Engineer: The target is cell division protein ZapA from Bacteroidota: MATTYQEEGKNLKINVFIADEKYAILIPRNEHQSDEEEIIRRSAKRVNDAIRELESVQKGITRVNSLAMVALQLAVNLSKLSAAHQSRENDIEKSLRELEAELGEEVKRINEYISKE

The starting antibody Fv, numbered sequentially along each chain, is: VH: DVQLQESGPSLVKPSQTLSLTCSVTGDSDSIFVLSWIRKFPGNRLEYMGYVFYGFFAFYNPSLKSRISITRDTSKNQYYLDLNSVTTEDTATYYCANGNGDYWGQGTLVTVSA VL: DIVLTQSPATLSVTPGNSVSLSCRASQSVNSDLHWYQQKSHESPRLLIKAASTRMSGIPSRFSGSGSGTDFTLSINSVETEDFGMYFCQQDNQFPATFGGGTKLEIK

Predicted starting complex, target first:
């Protein structure tokens, strides 16, 4: 049985490897601790797997260049996801405004019928 | 685990563009490099190129500007486009990951009039 | 491009005997030389990575050796399931290139 972390008072210290270098990361001890650790470990693994696969097909690439390519690709993916999320928010807002307008017209029609007498 | 599968036309006329799709199922997030390799009649293999994540593409100089490898991230699909084909492009086309441990089944493409 | 020359082109062997397949590179590829097996109507199967590292699930009768320009795939006590094509591939320098293959067939 192996543990991947050490205790640091009010924080949990975990060690992760990224591009063959060890990094100590402090995570606050709270009810979200295990989720944060999982995200960090999964993200580090994803970065390492991408570097490894890129370097396996391009042996002449320097570690600095492989990191730059991984970083750019992740940043582009993040920008596309952010743009897609904003577009969905705008579509929802537009649909709600259209519904409000339709309901307003129905209320107006009802009020006109009521006031005829 | 990951599964790769090529699809596309089995017959293409000379001068047209050959377009193939590689579909990824299973743990698609484990694929970072997608390569295209083809096998000619007579058992000669040629590495055509690869795309990293879908943005950085690198092509065999023997194919120059005829080749394009792209990715649609929303569909977990990768595409090979080869322009201006001739009968010499007749081959079985494979997609594979960068490490070489996952390959599609291959699809035979014949270029003839 | 780095040219990989495989020899012999065809190797006939009686099951139970051992064989060695040769791959020679036109310039050094360090240890970036890989071996694939391809049987009829199948996709290539990676056997040996980086000259000598046997992939998971590959029988121990397969082994690789060499570095630089001269590489060998050895198969101790060939079994009937081993017959087929064998390709070496380098990825030391882009584009990756493949050897012309060695056909292993029953004698």
């Amino acid at each position: 049985m192996a543990t991947t972390y050490q205790e640091e008072g009010k924080n949990l210290k975990i060690n992760v490897f990224i591009a063959d270098e060890k990094y100590a990361i402090l995570i606050p001890r709270n009810e979200h601790q295990s989720d944060e650790e999982e995200i960090i470990r999964r993200s580090a693994k994803r970065v390492n797997d991408a570097i490894r696969e890129l370097e396996s097909v391009q042996k002449g690439i320097t570690r600095v260049n492989s990191l730059a390519m991984v970083a750019l690709q992740l940043a582009v993916n993040l920008s596309k996801l952010s743009a897609a999320h904003q577009s969905r928010e705008n579509d929802i807002e537009k649909s709600l405004r259209e519904l409000e307008a339709e309901l307003g017209e129905e209320v107006k029609r009802i009020n006109e019928y009521i006031s005829k007498e | 685990d990951v599964q790769l599968q090529e699809s596309g036309p089995s017959l293409v006329k000379p001068s047209q563009t050959l377009s193939l799709t590689c579909s990824v199922t299973g743990d698609s997030d484990s694929i970072f490099v997608l390569s295209w390799i083809r096998k000619f009649p007579g058992n000669r293999l040629e590495y055509m190129g690869y795309v990293f994540y879908g943005f950085f593409a690198f092509y065999n100089p023997s194919l120059k500007s005829r080749i394009s490898i792209t990715r649609d991230t929303s569909k977990n699909q990768y595409y090979l486009d080869l322009n201006s084909v001739t009968t010499e492009d007749t081959a079985t086309y494979y997609c594979a990951n960068g490490n070489g441990d996952y390959w599609g089944q291959g699809t035979l493409v014949t270029v003839s009039a | 491009d780095i040219v990989l020359t495989q020899s012999p082109a065809t190797l006939s062997v009686t099951p139970g005997n051992s064989v060695s397949l040769s791959c020679r590179a036109s310039q050094s590829v360090n240890s970036d030389l890989h071996w694939y097996q391809q049987k009829s109507h199948e996709s290539p199967r990676l056997l040996i990575k980086a000259a000598s590292t046997r992939m998971s699930g590959i029988p121990s009768r397969f082994s690789g050796s060499g570095s630089g320009t001269d590489f060998t795939l050895s198969i101790n006590s060939v079994e009937t399931e081993d017959f087929g094509m064998y390709f070496c591939q380098q990825d030391n320098q882009f584009p990756a290139t493949f050897g012309g293959g060695t056909k292993l067939e029953i004698k």

Analyst: However plausible, the structures and binding effects here are predicted, not measured.

Engineer: What happens in the first round, with heavy N99R and light D32P?

Analyst: The modelled interface holds about level. Heavy Asn99 hydrogen-bonds to target Ser56, whereas arginine sits near the similarly charged target Arg52. Light Pro32 still rests against target Lys59, but light Asp91 loses its salt bridge to that lysine, and heavy Gly98 its backbone hydrogen bond to target Glu53. The starting design remains the parent sequence.

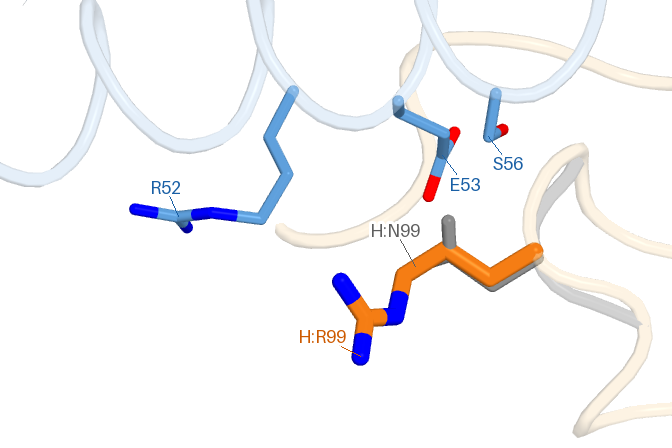
Heavy N99R near target Arg52, Glu53 and Ser56, with the old side chain gray, the new one orange and target residues blue. These views use one predicted model apiece and draw its polar contacts as dashes; the description keeps to bonds found in a majority of the models.

Engineer: How about heavy F56Y with heavy N97Q?

Analyst: There is little net change, so neither is kept. Heavy Gln97 hydrogen-bonds to target Glu53, which asparagine only grazes, but heavy Gly98 loses its bond there. Heavy Tyr56 keeps target Met69 and lets go of Leu72, while heavy Phe58 leaves target Gln58 and Met69. Gains and losses may cancel.

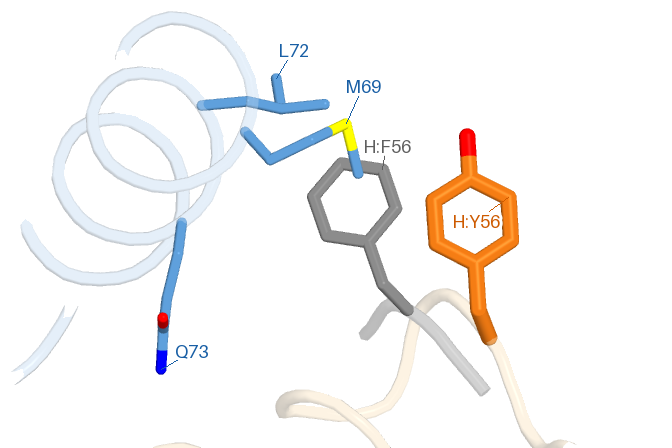
Heavy F56Y beside target Met69, Leu72 and Gln73.

Engineer: And heavy Y50N with light F94L?

Analyst: The modelled interface deteriorates, and the parent sequence stands. Heavy Tyr50 lies against target Val57 and hydrogen-bonds to Gln58, while light Phe94 only brushes Val57. The variant cannot be placed reliably. Asparagine may be too short to do the tyrosine's two jobs, though the pair leaves the cause uncertain.

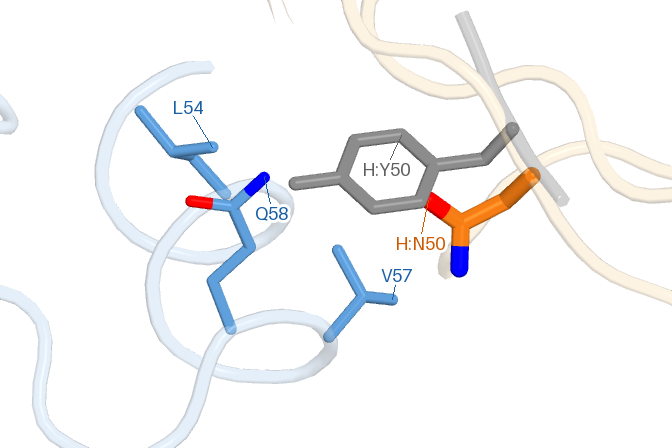
Heavy Y50N with target Leu54, Val57 and Gln58.

Engineer: What do heavy F32I and heavy G54A do?

Analyst: They make the modelled interface deteriorate and are dropped. Heavy Phe32 spreads across target Arg46, Asp49, Ala50 and Glu53, while heavy Gly54 hardly reaches target Gln73. No dependable binding arrangement emerges for the variant. A flat ring may cover that stretch of helix better than branched isoleucine, but the alanine could also contribute.

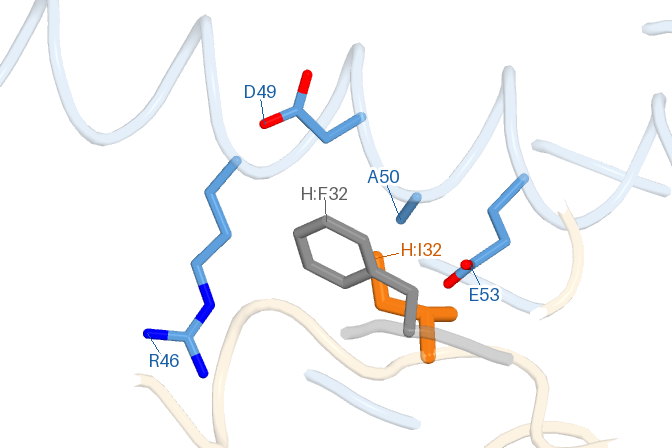
Heavy F32I beside target Arg46, Asp49, Ala50 and Glu53.

Engineer: This round pairs heavy D29S with heavy N99R. What follows?

Analyst: The modelled interface is much the same, and so the parent sequence stays. Heavy Ser29 gives up the aspartate's salt bridge and backbone hydrogen bond to target Arg46. Heavy Arg99 leans on target Arg52 and Glu53, perhaps compensating despite the neighbouring positive charges, and heavy Gly98 again loses its bond. The salt bridge appears dispensable in this setting.

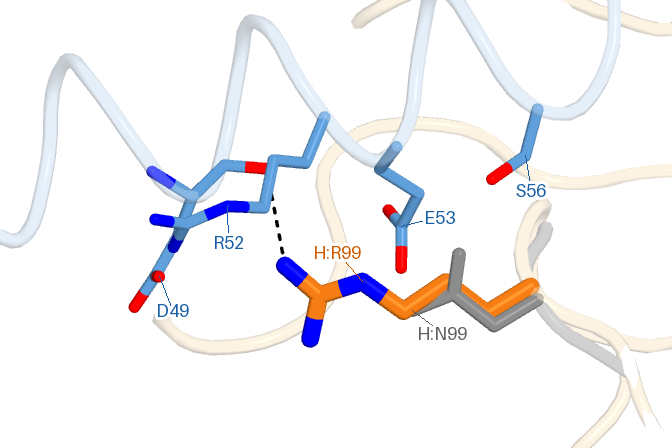
Heavy N99R among target Asp49, Arg52, Glu53 and Ser56.

Engineer: What about heavy D29G and heavy F32Y?

Analyst: The result is roughly a tie, and neither carries forward. Heavy Tyr32 reproduces the phenylalanine's contacts, including the backbone hydrogen bond to target Glu53, suggesting that either ring fits. Heavy Gly29, with no charge to offer, loses the bonds to target Arg46, and heavy Phe58 slips off target Gln58.

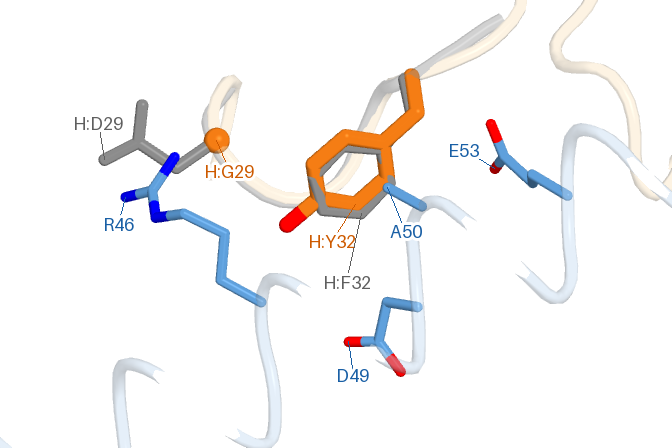
Heavy F32Y and D29G with target Arg46, Asp49, Ala50 and Glu53.

Engineer: How do heavy F32G and heavy F52R fare?

Analyst: The modelled interface deteriorates, so both are discarded. Heavy Phe52 normally sits against target Leu54, Met69 and Val70, a hydrophobic patch likely to accommodate a charge poorly. Glycine also removes the ring at heavy position 32. Either could matter, and the variant's placement is too uncertain to assign new contacts.

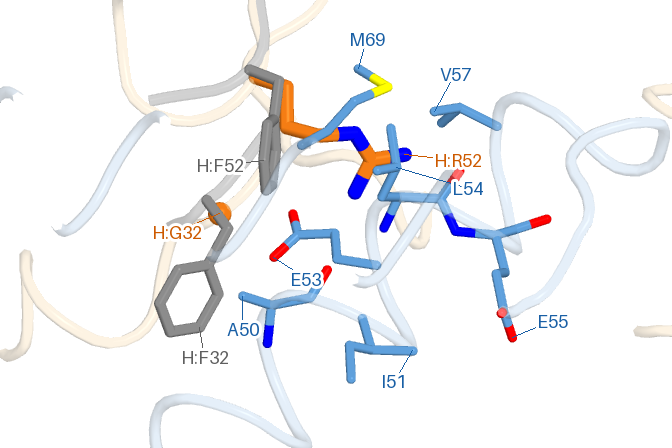
Heavy F52R and F32G, laid onto the earlier design's pose, with target Ala50, Ile51, Glu53, Leu54, Glu55, Val57 and Met69.

Engineer: And heavy Y53D together with heavy G98R?

Analyst: No real shift results, and the parent sequence is retained. Heavy Asp53 stays against target Gln73 and adds hydrogen bonds to it and Asn77. Heavy Arg98 trades a backbone hydrogen bond for a salt bridge with target Glu53, which also bonds to heavy Asn97, while heavy Asn99 releases target Serine 56. The new polar contacts may only repay that loss and the cost of shedding water.

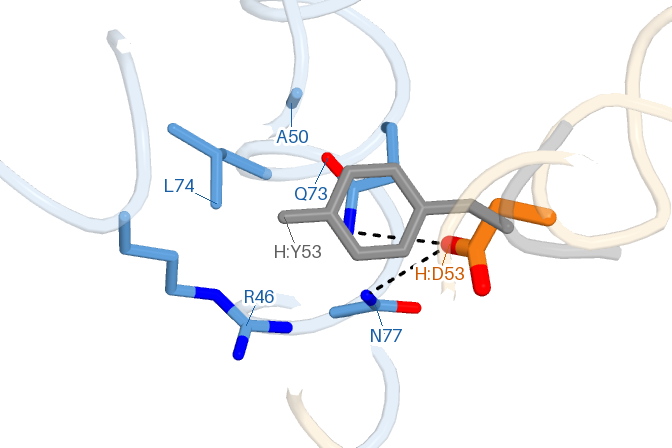
Heavy Y53D near target Arg46, Ala50, Gln73, Leu74 and Asn77.

Engineer: What comes of heavy F32Y with light D91S?

Analyst: The modelled interface improves, and both substitutions enter the parent sequence. Heavy Tyr32 preserves the old ring's contacts. Light Ser91 replaces the salt bridge to target Lys59 with a hydrogen bond between their backbones. Heavy Val33 now meets target Leu54, heavy Asn99 target Glu53, and light Phe94 target Gln58, although heavy Phe58 leaves Gln58 and heavy Asp29 loses its backbone bond to target Arg46. A small, neutral serine may let the target loop settle better, but neither substitution is tested alone.

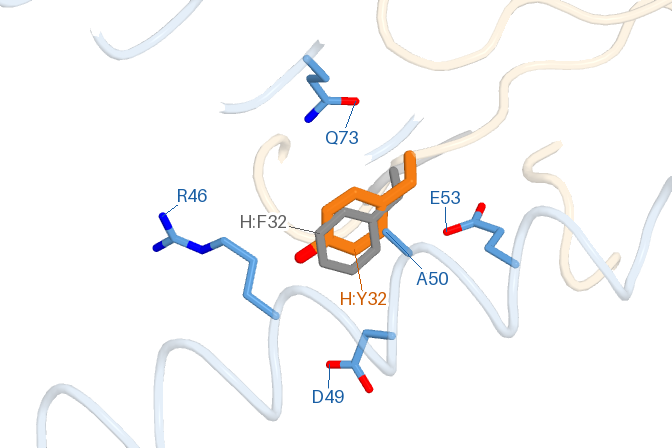
Heavy F32Y with target Arg46, Asp49, Ala50, Glu53 and Gln73.

Engineer: From that parent sequence, what do heavy Y53F and heavy G98S give?

Analyst: A deterioration in the modelled interface, so neither stays. Heavy Phe53 reaches target Ala50, Val70 and Leu74 as well as Gln73, heavy Ser98 still hydrogen-bonds to target Glu53, and light Asp32 gains a salt bridge to target Lys59. However, heavy Val33 loses target Leu54, and heavy Asn99 loses target Glu53 and Ser56. The local gains may come at the expense of the wider fit.

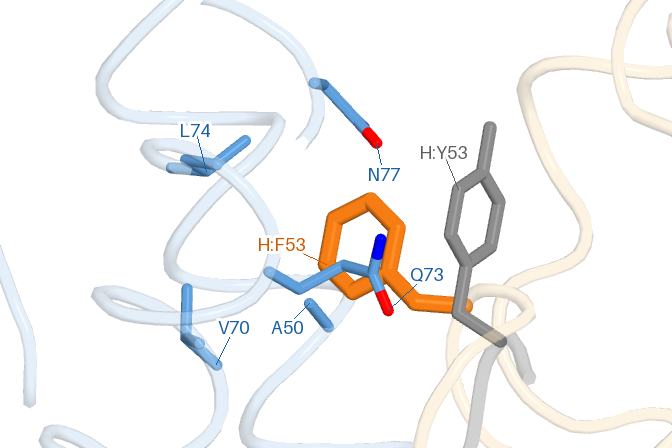
Heavy Y53F among target Ala50, Val70, Gln73, Leu74 and Asn77.

Engineer: How about heavy Y53L and heavy G54S?

Analyst: With these the modelled interface improves, and both are carried forward. Heavy Leu53 keeps target Gln73 and adds Val70, a natural partner for an aliphatic side chain. Where glycine has no steady contact, heavy Ser54 hydrogen-bonds to target Gln73 through both backbone and side chain. The benefit plausibly comes from adding contacts without sacrificing others, though each substitution's share is unknown.

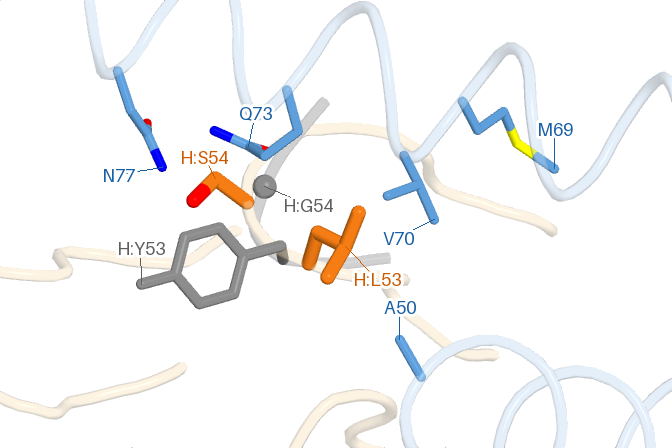
Heavy Y53L and G54S beside target Ala50, Met69, Val70, Gln73 and Asn77.

Engineer: What is the effect of heavy F52K with heavy F55Q?

Analyst: The modelled interface deteriorates sharply, and the pair is rejected. In the parent sequence, heavy Phe52 contacts target Ala50, Leu54, Met69 and Val70, and heavy Phe55 covers target Leu72, Gln73 and Val76. The variant has no trustworthy docked position. Charged and polar replacements probably suit these largely hydrophobic surfaces badly, consistent with the earlier arginine at heavy position 52.

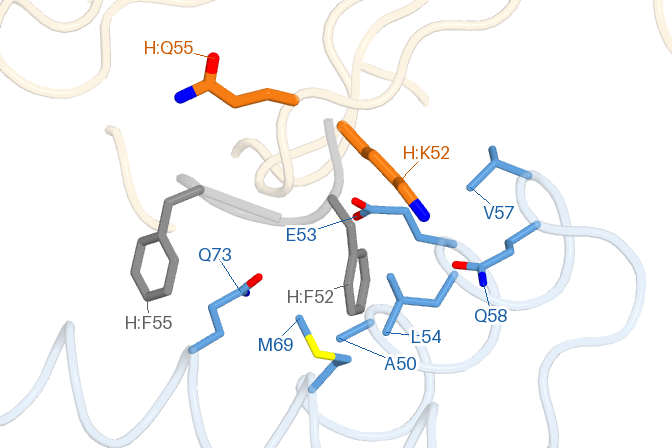
Heavy F52K and F55Q with target Ala50, Glu53, Leu54, Val57, Gln58, Met69 and Gln73.

Engineer: And heavy Y32H plus light N92D?

Analyst: The modelled interface stays about even, leaving the parent sequence in place. Heavy His32 covers target Asp49, Ala50 and Glu53 as tyrosine does and adds a hydrogen bond to Glu53, so another flat ring seems acceptable. Light position 92 remains marginal with either side chain, while light Ser91 loses its backbone bond to target Lys59.

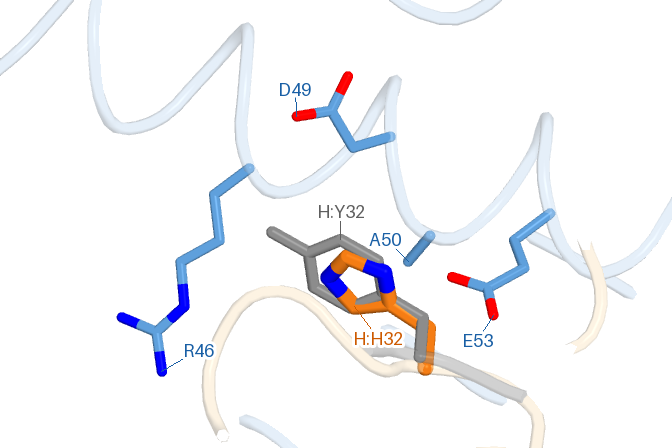
Heavy Y32H near target Arg46, Asp49, Ala50 and Glu53.

Engineer: Where do heavy D29E and heavy F55L lead?

Analyst: To an improved modelled interface, and both join the parent sequence. Heavy Asp29 by now only skims target Arg46, whereas glutamate, one carbon longer, forms a salt bridge. Heavy Leu55 keeps the ring's contacts with target Leu72, Gln73 and Val76 and adds a backbone hydrogen bond to Gln73. Light Ser91 also gains target Val57. Longer reach, a closer fit or both could explain the gain.

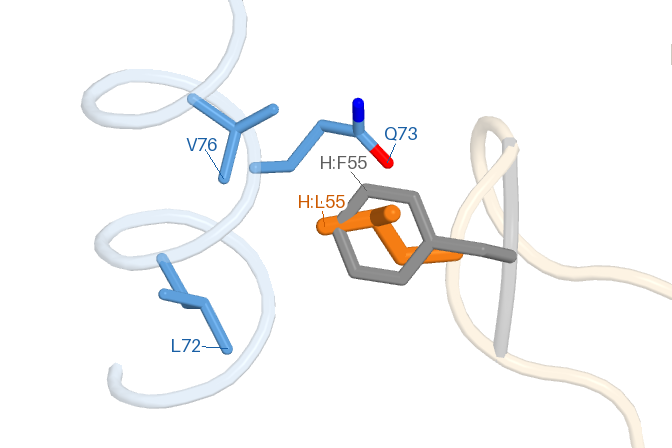
Heavy F55L against target Leu72, Gln73 and Val76.

Engineer: What happens with heavy Y32D and heavy F56L?

Analyst: The modelled interface deteriorates greatly, so neither is adopted. Heavy Asp32 bonds to the backbone of target Ala50 and forms a salt bridge with Arg46, but heavy Glu29 loses its own bridge there. The aspartate also puts negative charge beside target Glu53. Heavy Leu56 keeps target Met69 but not Leu72, and heavy Leu53 loses target Val70. Repulsion and the missing rings probably outweigh the new bonds.

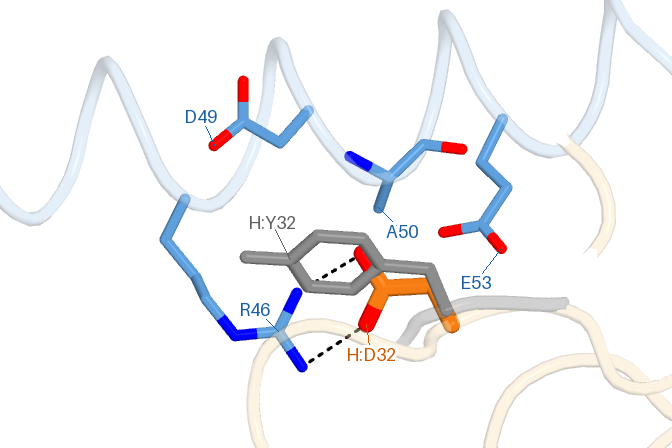
Heavy Y32D beside target Arg46, Asp49, Ala50 and Glu53.

Engineer: And heavy S30H with heavy F52L?

Analyst: Again the modelled interface deteriorates by a wide margin, and the parent sequence stands. Heavy position 30 scarcely meets target Glu53 either way. Heavy Leu52 holds target Met69 and Val70 but loses Ala50 and Leu54, while heavy Leu53 leaves target Val70 and light Ser91 leaves target Val57. This suggests that the patch needs the ring's span as well as its hydrophobicity, although an effect of the histidine is not excluded.

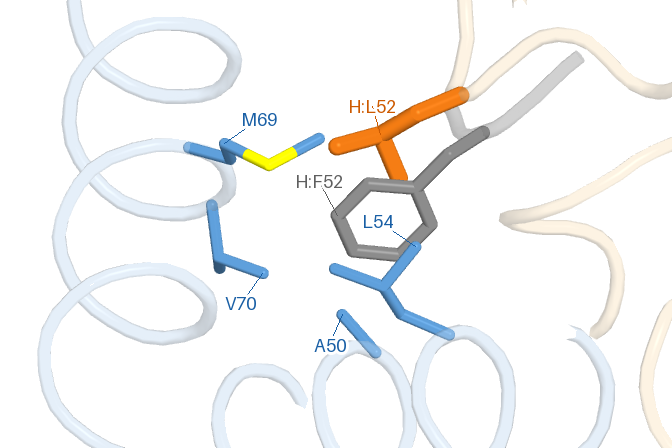
Heavy F52L with target Ala50, Leu54, Met69 and Val70.

Engineer: Which design is best overall?

Analyst: The one carrying heavy D29E, F32Y, Y53L, G54S and F55L with light D91S. Its modelled interface is confidently predicted and greatly improved over the start: VH: DVQLQESGPSLVKPSQTLSLTCSVTGDSESIYVLSWIRKFPGNRLEYMGYVFLSLFAFYNPSLKSRISITRDTSKNQYYLDLNSVTTEDTATYYCANGNGDYWGQGTLVTVSA VL: DIVLTQSPATLSVTPGNSVSLSCRASQSVNSDLHWYQQKSHESPRLLIKAASTRMSGIPSRFSGSGSGTDFTLSINSVETEDFGMYFCQQSNQFPATFGGGTKLEIK

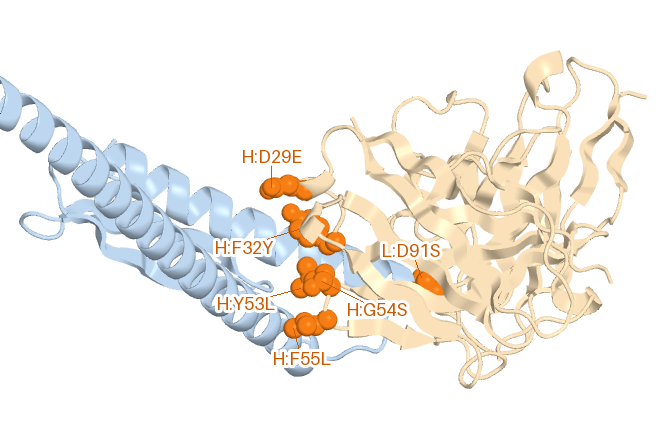
The whole final complex, with the target pale blue, the binder pale orange and side chains that differ from the start as orange spheres.

Engineer: So what does this target want from a binder?

Analyst: The predictions favor hydrophobic cover on its helices. Heavy Phe52 spans target Ala50, Leu54, Met69 and Val70, with heavy Leu53, Leu55 and Phe56 extending the cover toward target Leu72 and Val76. They also favor a flat ring at heavy position 32, whether tyrosine, phenylalanine or histidine, and heavy Tyr50 against target Val57 and Gln58.

Around that core, the favored design has heavy Ser54 hydrogen-bonding to target Gln73, heavy Glu29 reaching target Arg46, backbone bonds to target Glu53, and small, neutral light Ser91 beside target Lys59.

Because substitutions come in pairs, individual preferences are inferences. Still, the predictions argue against charge or a smaller side chain at heavy position 52, removing the ring at heavy 32 or 50, and a polar replacement at heavy 55. Extra salt bridges alone promise no gain in predicted binding, particularly when existing contacts are lost along the way.